# Reading a nanobody interface with a HicB-like antitoxin

The target is a protein from the Patescibacteria group that contains a HicB-like antitoxin domain, and the sequence here may be just one domain of it. The site spans strands, neighboring loops and one helical face.

Target sequence: MKTNTNYTFRIIIEPDEGGAFHGYVPALSGCHTFGPTIEETRKNLKDAISIYVSSLVADGECVPQDKSFESFETVTKKELEAVYA

Starting nanobody (VHH, 122 residues): EVQLVESGGGLVQPGRSLTLSCAASGFTVSYYYMGWYRQAPGKQRELVALIRGGSTEYADSVKGRFTISRDNAKNSIYLQMNSLRPEDTALYYCAKILALLGGKSDQLVDYWGQGTQVTVSS

Co-folded model of the target and the binder:
Amino acid sequence: MKTNTNYTFRIIIEPDEGGAFHGYVPALSGCHTFGPTIEETRKNLKDAISIYVSSLVADGECVPQDKSFESFETVTKKELEAVYA
Amino acid sequence: EVQLVESGGGLVQPGRSLTLSCAASGFTVSYYYMGWYRQAPGKQRELVALIRGGSTEYADSVKGRFTISRDNAKNSIYLQMNSLRPEDTALYYCAKILALLGGKSDQLVDYWGQGTQVTVSS
């Protein structure tokens, strides 16, 4: 299907038991995958996203958007020491 | 190469028990959701049970009678089937699950076994 719309989702991959990994998509309820490495888990999750979104489109439902904003902040040891010095 | 080999099926009388086994090779079962599915004649294949880590789920029709388990040392999963009924008659498949698809689809299965027949009959 050709459209001018791309669908972009934040994904989370985290360690799981036994050295495995768990991946999920916060904006797509119940969309989860697992794998032995981060790379395999991400690949499996992309496949899952594609099927999830295709099903929504085929049913005429709205595709959820990831409305989250993310940033990373670093607090250095030197900065922490300055606070309590 | 990924292989899933089911065993333990057979002909049994109603009310009896069977244990199905699924030996996996080519991957480590503990990294994935694994499942048992069944297909009765003329019906769609349906989920029976899922397992990952300490989490298990069961179809309502088998809850309380069937138990899924995993043995990581043997890289195998099992289905203990108690109080069998004629409606449990089906070809039972082991599955390696690639993904859960929650509210739109049930599961995305990566690999299927060949199946083992369970027949519950007088």

Nothing here is measured: both the structures and the effects on binding are computed predictions. Residues are numbered sequentially along each chain, not by an antibody scheme. Every substitution is in the binder, and each round modifies the incumbent, the best design so far.

## CDR3 along the helix and strand

Round 1 makes S105R, at a serine with no steady target contact. Applied to the incumbent, it is predicted to be binding-neutral and is not kept. Arg105 lies against target Tyr52, Ser55 and Leu56, hydrogen-bonds to Ser55 and forms salt bridges with Asp59 and Glu61. However, binder Lys104 stops packing against target Tyr52 and Leu56, and binder Leu101 leaves target Ile51, so gains and losses may cancel.

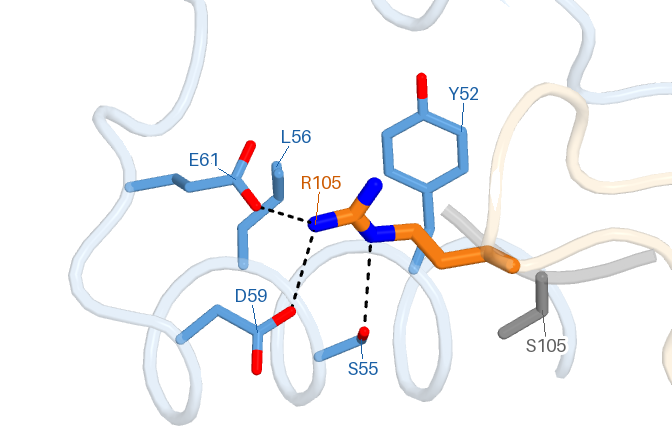
S105R beside target Tyr52, Ser55, Leu56, Asp59 and Glu61, with the old side chain gray, the new one orange and target residues blue. These views use one predicted model apiece and draw its polar contacts as dashes; some don't hold up in repeat predictions, and the text doesn't count them.

Round 2 combines L98E and L100I. Leu98 touches target Asn44 and hydrogen-bonds through its backbone to Thr33, while Leu100 pairs backbones with target His32. Predicted binding is on par with that of the incumbent, which stays. Both backbone bonds survive, and Glu98 reaches target Asp47. Added packing may offset the repulsion between these two acids.

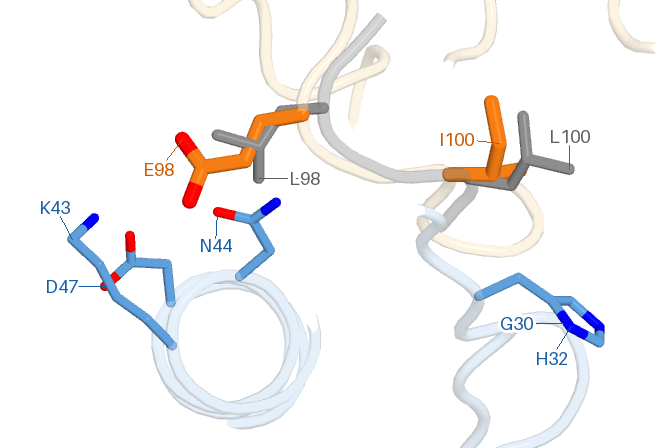
L98E and L100I with target His32, Asn44 and Asp47.

## CDR1 and CDR3 around the strand

Round 3 pairs Y32W with L100I. Binder Tyr32 rests on target Phe34, Gly35 and Pro36 and hydrogen-bonds to Glu40; binder Leu100 holds the backbone of target His32. With these substitutions, the binder likely ranks below the incumbent, and they are dropped. No reliable bound arrangement emerges. Because L100I is tolerated alongside L98E, suspicion falls on the bulky tryptophan, though it is not tested alone.

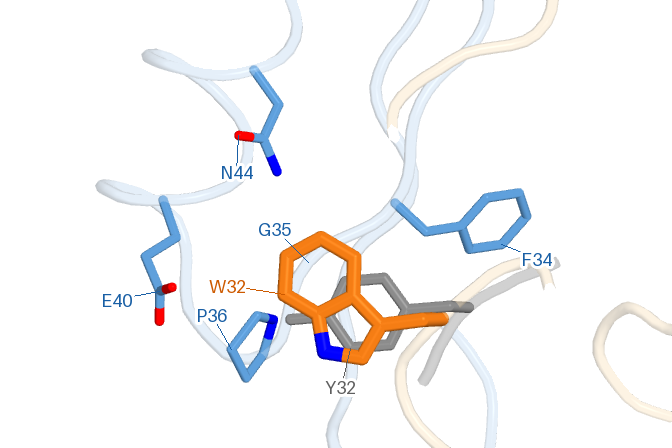
Y32W with target Phe34, Gly35, Pro36 and Glu40.

Round 4 makes Y31S and L100W, replacing a tyrosine that touches target Ala20 and Pro36 and the leucine paired with target His32. The computed binding call is a loss, and neither is kept. The variant cannot be placed with confidence. Removing a ring from the proline or crowding the strand could each be responsible.

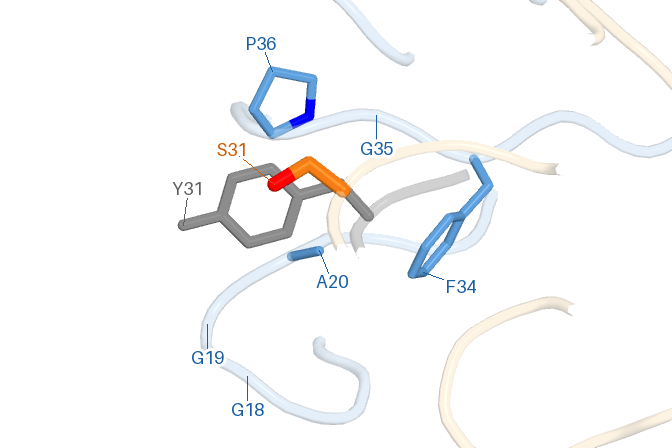
Y31S with target Ala20, Phe34 and Pro36.

Round 5 combines Y32K, at the tyrosine bonded to target Glu40, with A99L, at an alanine that only grazes target His32, Thr33 and Ala48. Applied to the incumbent, the pair strongly disfavors predicted binding and is discarded. The binder's placement is again uncertain. Lost aromatic packing or excess bulk at binder position 99 may be the cause.

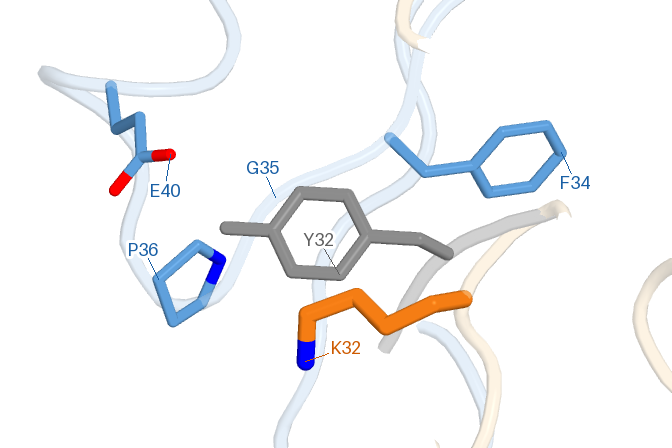
Y32K, laid onto the earlier design's pose, with target Phe34, Pro36 and Glu40.

## The helical face and its neighboring strand

Round 6 makes K104H. Lys104 lies against target Tyr52 and Leu56 and forms a salt bridge with Glu61. Modelled binding afterward matches that of the incumbent, so lysine stays. His104 keeps the packing and exchanges the salt bridge for hydrogen bonds to target Tyr52 and Ser55, apparently an even trade.

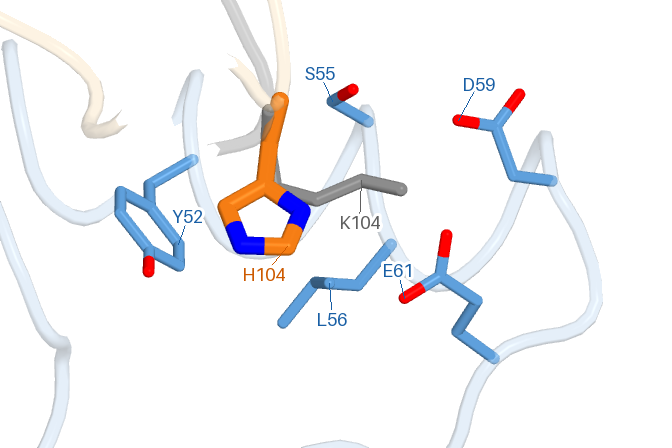
K104H with target Tyr52, Ser55, Leu56 and Glu61.

Round 7 makes L98K, at the leucine that contacts target Thr33 and Asn44. With L98K, the binder is expected to rank above the incumbent, and it takes over. Lys98 preserves both contacts and adds a salt bridge to target Asp47, although binder Leu101 leaves target Ile51. The charge pair probably explains the gain. Yet glutamate here brings no evident penalty in round 2, so charge alone is an incomplete guide.

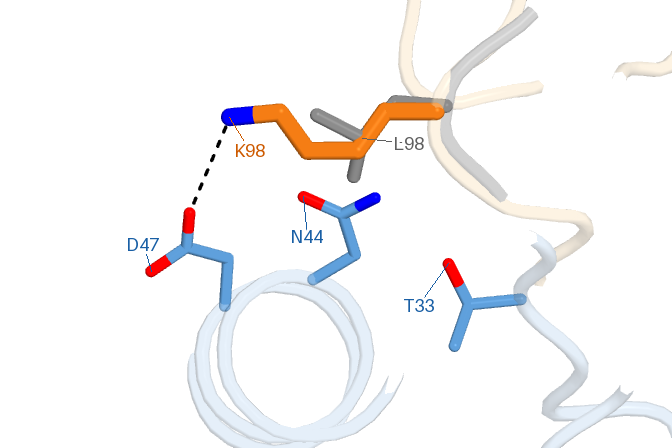
L98K with target Thr33, Asn44 and Asp47.

Round 8 combines Y33F and L100G. Binder Tyr33 sits against target Phe34, and binder Leu100 pairs with target His32. The predicted binding call is a loss, and the pair is set aside. Phe33 touches target His32 and Phe34, and Gly100 keeps the backbone bond, so the contacts do not explain the result. Glycine's flexibility or the missing tyrosine hydroxyl might contribute.

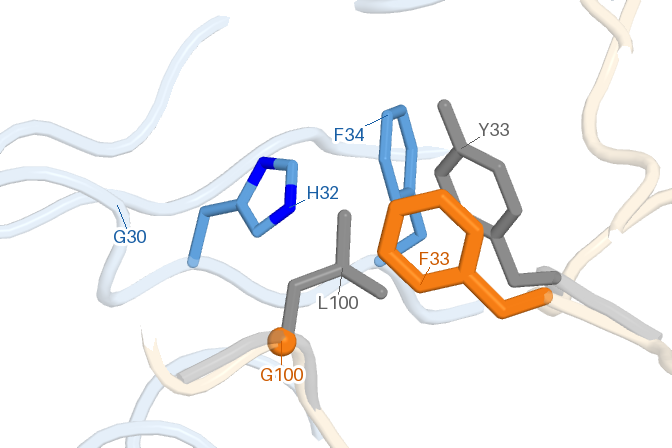
Y33F and L100G with target Gly30, His32 and Phe34.

Round 9 tries S105R with Lys98 now present; the serine still has no steady partner. Applied to this incumbent, it is binding-neutral in the prediction and is not adopted. Arg105 meets target Tyr52 and Ser55. Binder Lys104 gains a salt bridge to target Asp59 but gives up contacts with Tyr52, Ser55 and Leu56. As in round 1, the two neighbors seem to compete for one patch.

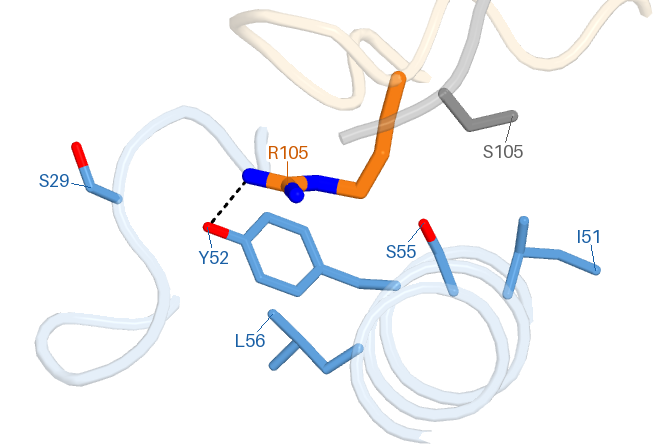
S105R with target Ile51, Tyr52, Ser55 and Leu56.

## CDR2 and CDR1 on the strand face

Round 10 makes R52H and G54S. Binder Arg52 touches target Phe34 and forms a salt bridge with Asp16, while binder Gly54 has no steady contact. Predicted binding is better than that of the incumbent, and both substitutions carry forward. His52 keeps target Phe34 without the salt bridge, and Ser54 brushes target Glu17. Binder Tyr33 now also reaches target His32 and Thr33, and binder Leu101 regains target Ile51. Closer seating may outweigh the lost charge pair, but neither substitution can be credited separately.

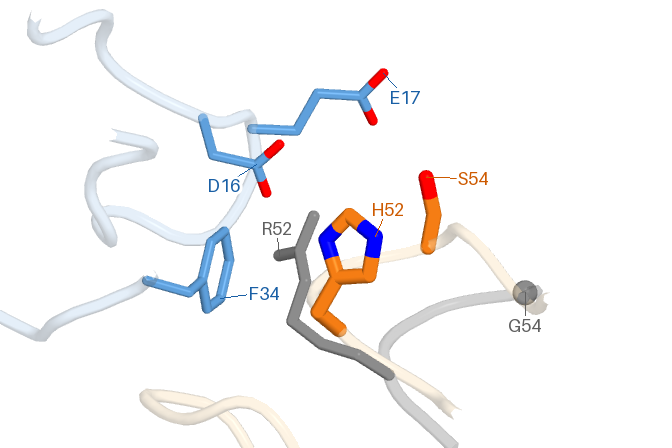
R52H and G54S with target Asp16, Glu17 and Phe34.

Round 11 makes Y33G, at the tyrosine now spanning target His32, Thr33 and Phe34. With Y33G, the binder likely ranks below the incumbent, which stays. Gly33 hardly reaches target Phe34. Binder Leu100 picks up contact with that ring, but apparently cannot replace the tyrosine's broad packing surface.

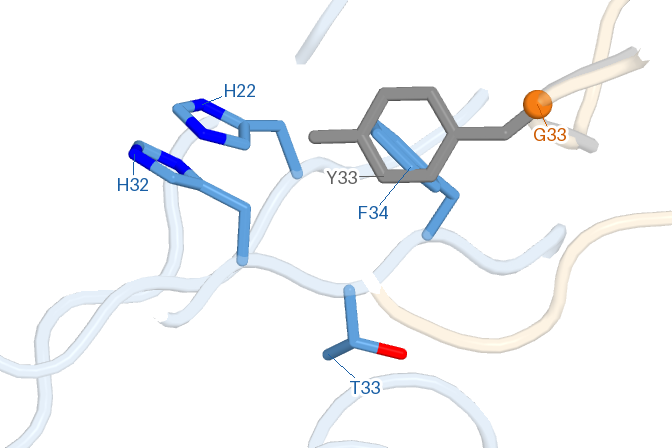
Y33G with target His32, Thr33 and Phe34.

Round 12 makes Y33W at the same tyrosine. The computed binding call is a loss, and tyrosine is retained. Trp33 packs only against target Phe34. Binder Tyr32 shifts its packing from target Glu40 to Gly35, and binder His52 gains a hydrogen bond to target Asp16. The larger ring seems to fit the strand less well and to disturb its neighbors.

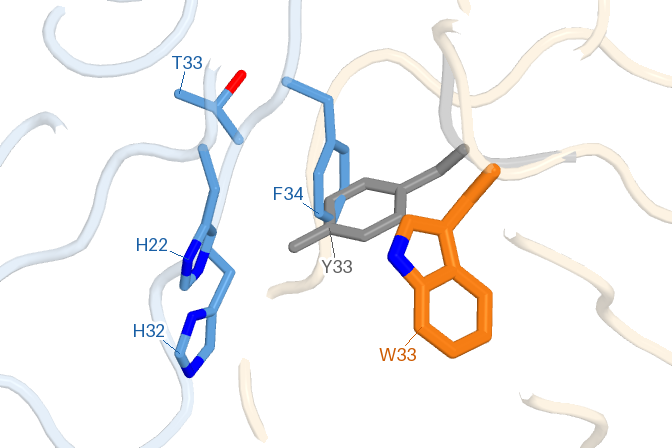
Y33W with target His22, His32, Thr33 and Phe34.

Round 13 makes S30F, at a serine that only skims target Phe34. Applied to the incumbent, it favors predicted binding and is carried forward. Phe30 lies against target Glu17 and Gly18, and binder Ser54 gains a backbone hydrogen bond to that glutamate. Glycine leaves the target backbone exposed, plausibly offering a surface for a flat ring.

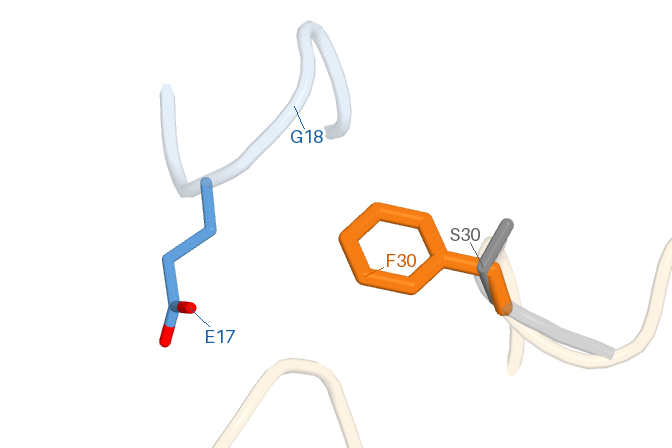
S30F with target Glu17 and Gly18.

## The central strand and its flanks

Round 14 makes L100A. In this incumbent, Leu100 both packs against target His32 and pairs with its backbone. Predicted binding is far worse than that of the incumbent, so leucine stays. Ala100 keeps the hydrogen bond but loses the packing, and binder Leu101 leaves target Tyr52. Leucine may help seat this stretch of CDR3. Glycine costs less in round 8, in a different background and with a second substitution, so the penalty need not simply track size.

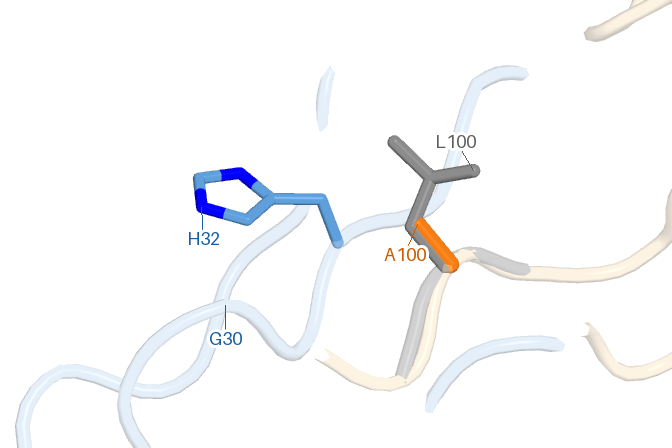
L100A with target Gly30 and His32.

Round 15 makes Y33V, replacing the ring that covers target His32, Thr33 and Phe34. With Y33V, the binder is expected to rank below the incumbent, and valine is not kept. Val33 holds only target Phe34. Binder Ala99 gains target Ala48, while binder Leu101 loses target Tyr52. A short, branched side chain probably lacks the reach to cover this strand.

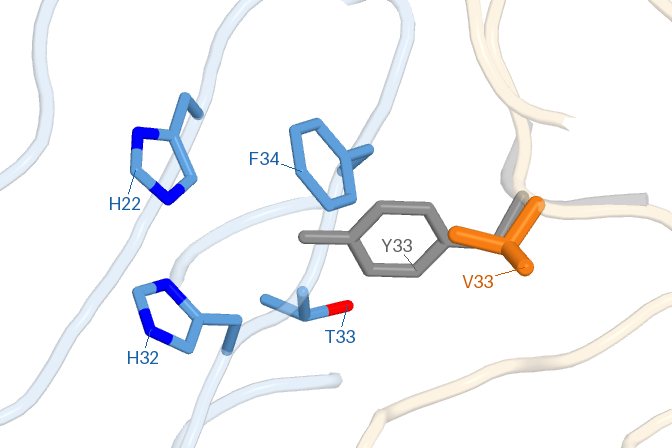
Y33V with target His32, Thr33 and Phe34.

Round 16 combines G53I and L108M. Gly53 lightly touches target Glu17 and Phe34, and Leu108 rests on target Asp47 and Ile51. The predicted binding call is a loss, and the incumbent stands. Ile53 packs against both of the glycine's partners and Met108 adds target Ala48, but binder Ser54 loses its hydrogen bonds to target Glu17. Isoleucine may distort the CDR2 turn, although the methionine's effect cannot be separated out.

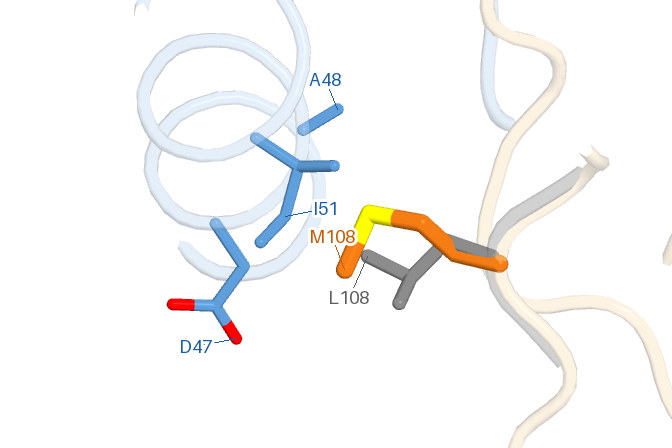
L108M with target Asp47, Ala48 and Ile51.

## What the target wants from a binder

The best design carries S30F, R52H, G54S and L98K. It is predicted to bind far better than the starting nanobody, with moderate confidence in the modelled interface.

Final sequence: EVQLVESGGGLVQPGRSLTLSCAASGFTVFYYYMGWYRQAPGKQRELVALIHGSSTEYADSVKGRFTISRDNAKNSIYLQMNSLRPEDTALYYCAKIKALLGGKSDQLVDYWGQGTQVTVSS

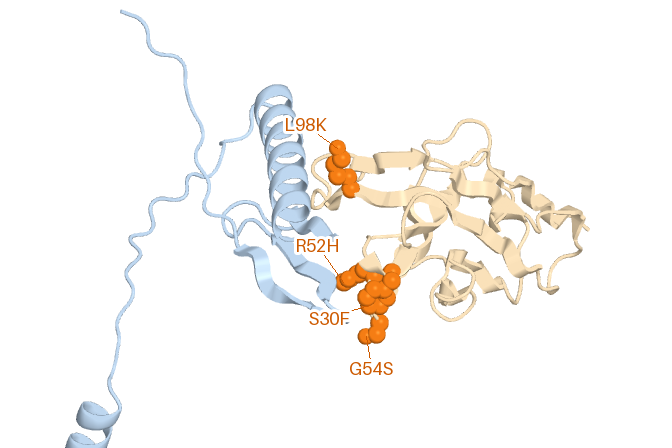
The whole final complex, with the target pale blue, the binder pale orange and the side chains from S30F, R52H, G54S and L98K as orange spheres.

On the strands and loops, the predictions favor an aromatic CDR1: Phe30 over target Glu17 and Gly18, Tyr31 and Tyr32 around target Pro36, and Tyr33 across target His32 to Phe34. In CDR2 they favor His52 and Ser54 together, the first against target Phe34 and the second hydrogen-bonded to target Glu17.

In CDR3 they favor backbone bonds from positions 98, 100 and 102 to target Thr33, His32 and Gly30, with a leucine-sized side chain at 100 and a lysine at 98 facing target Asp47. Binder Leu101 and Leu108 supply nonpolar packing on the helix, where binder position 104 accepts lysine or histidine.

The predictions disfavor glycine, valine or tryptophan at binder position 33, and especially alanine at 100. Replacing binder Tyr31 or Tyr32, or enlarging Gly53, also looks risky, though that evidence comes only from paired substitutions. Arginine at binder position 105 brings no predicted benefit, probably because its new contacts come at a neighbor's expense.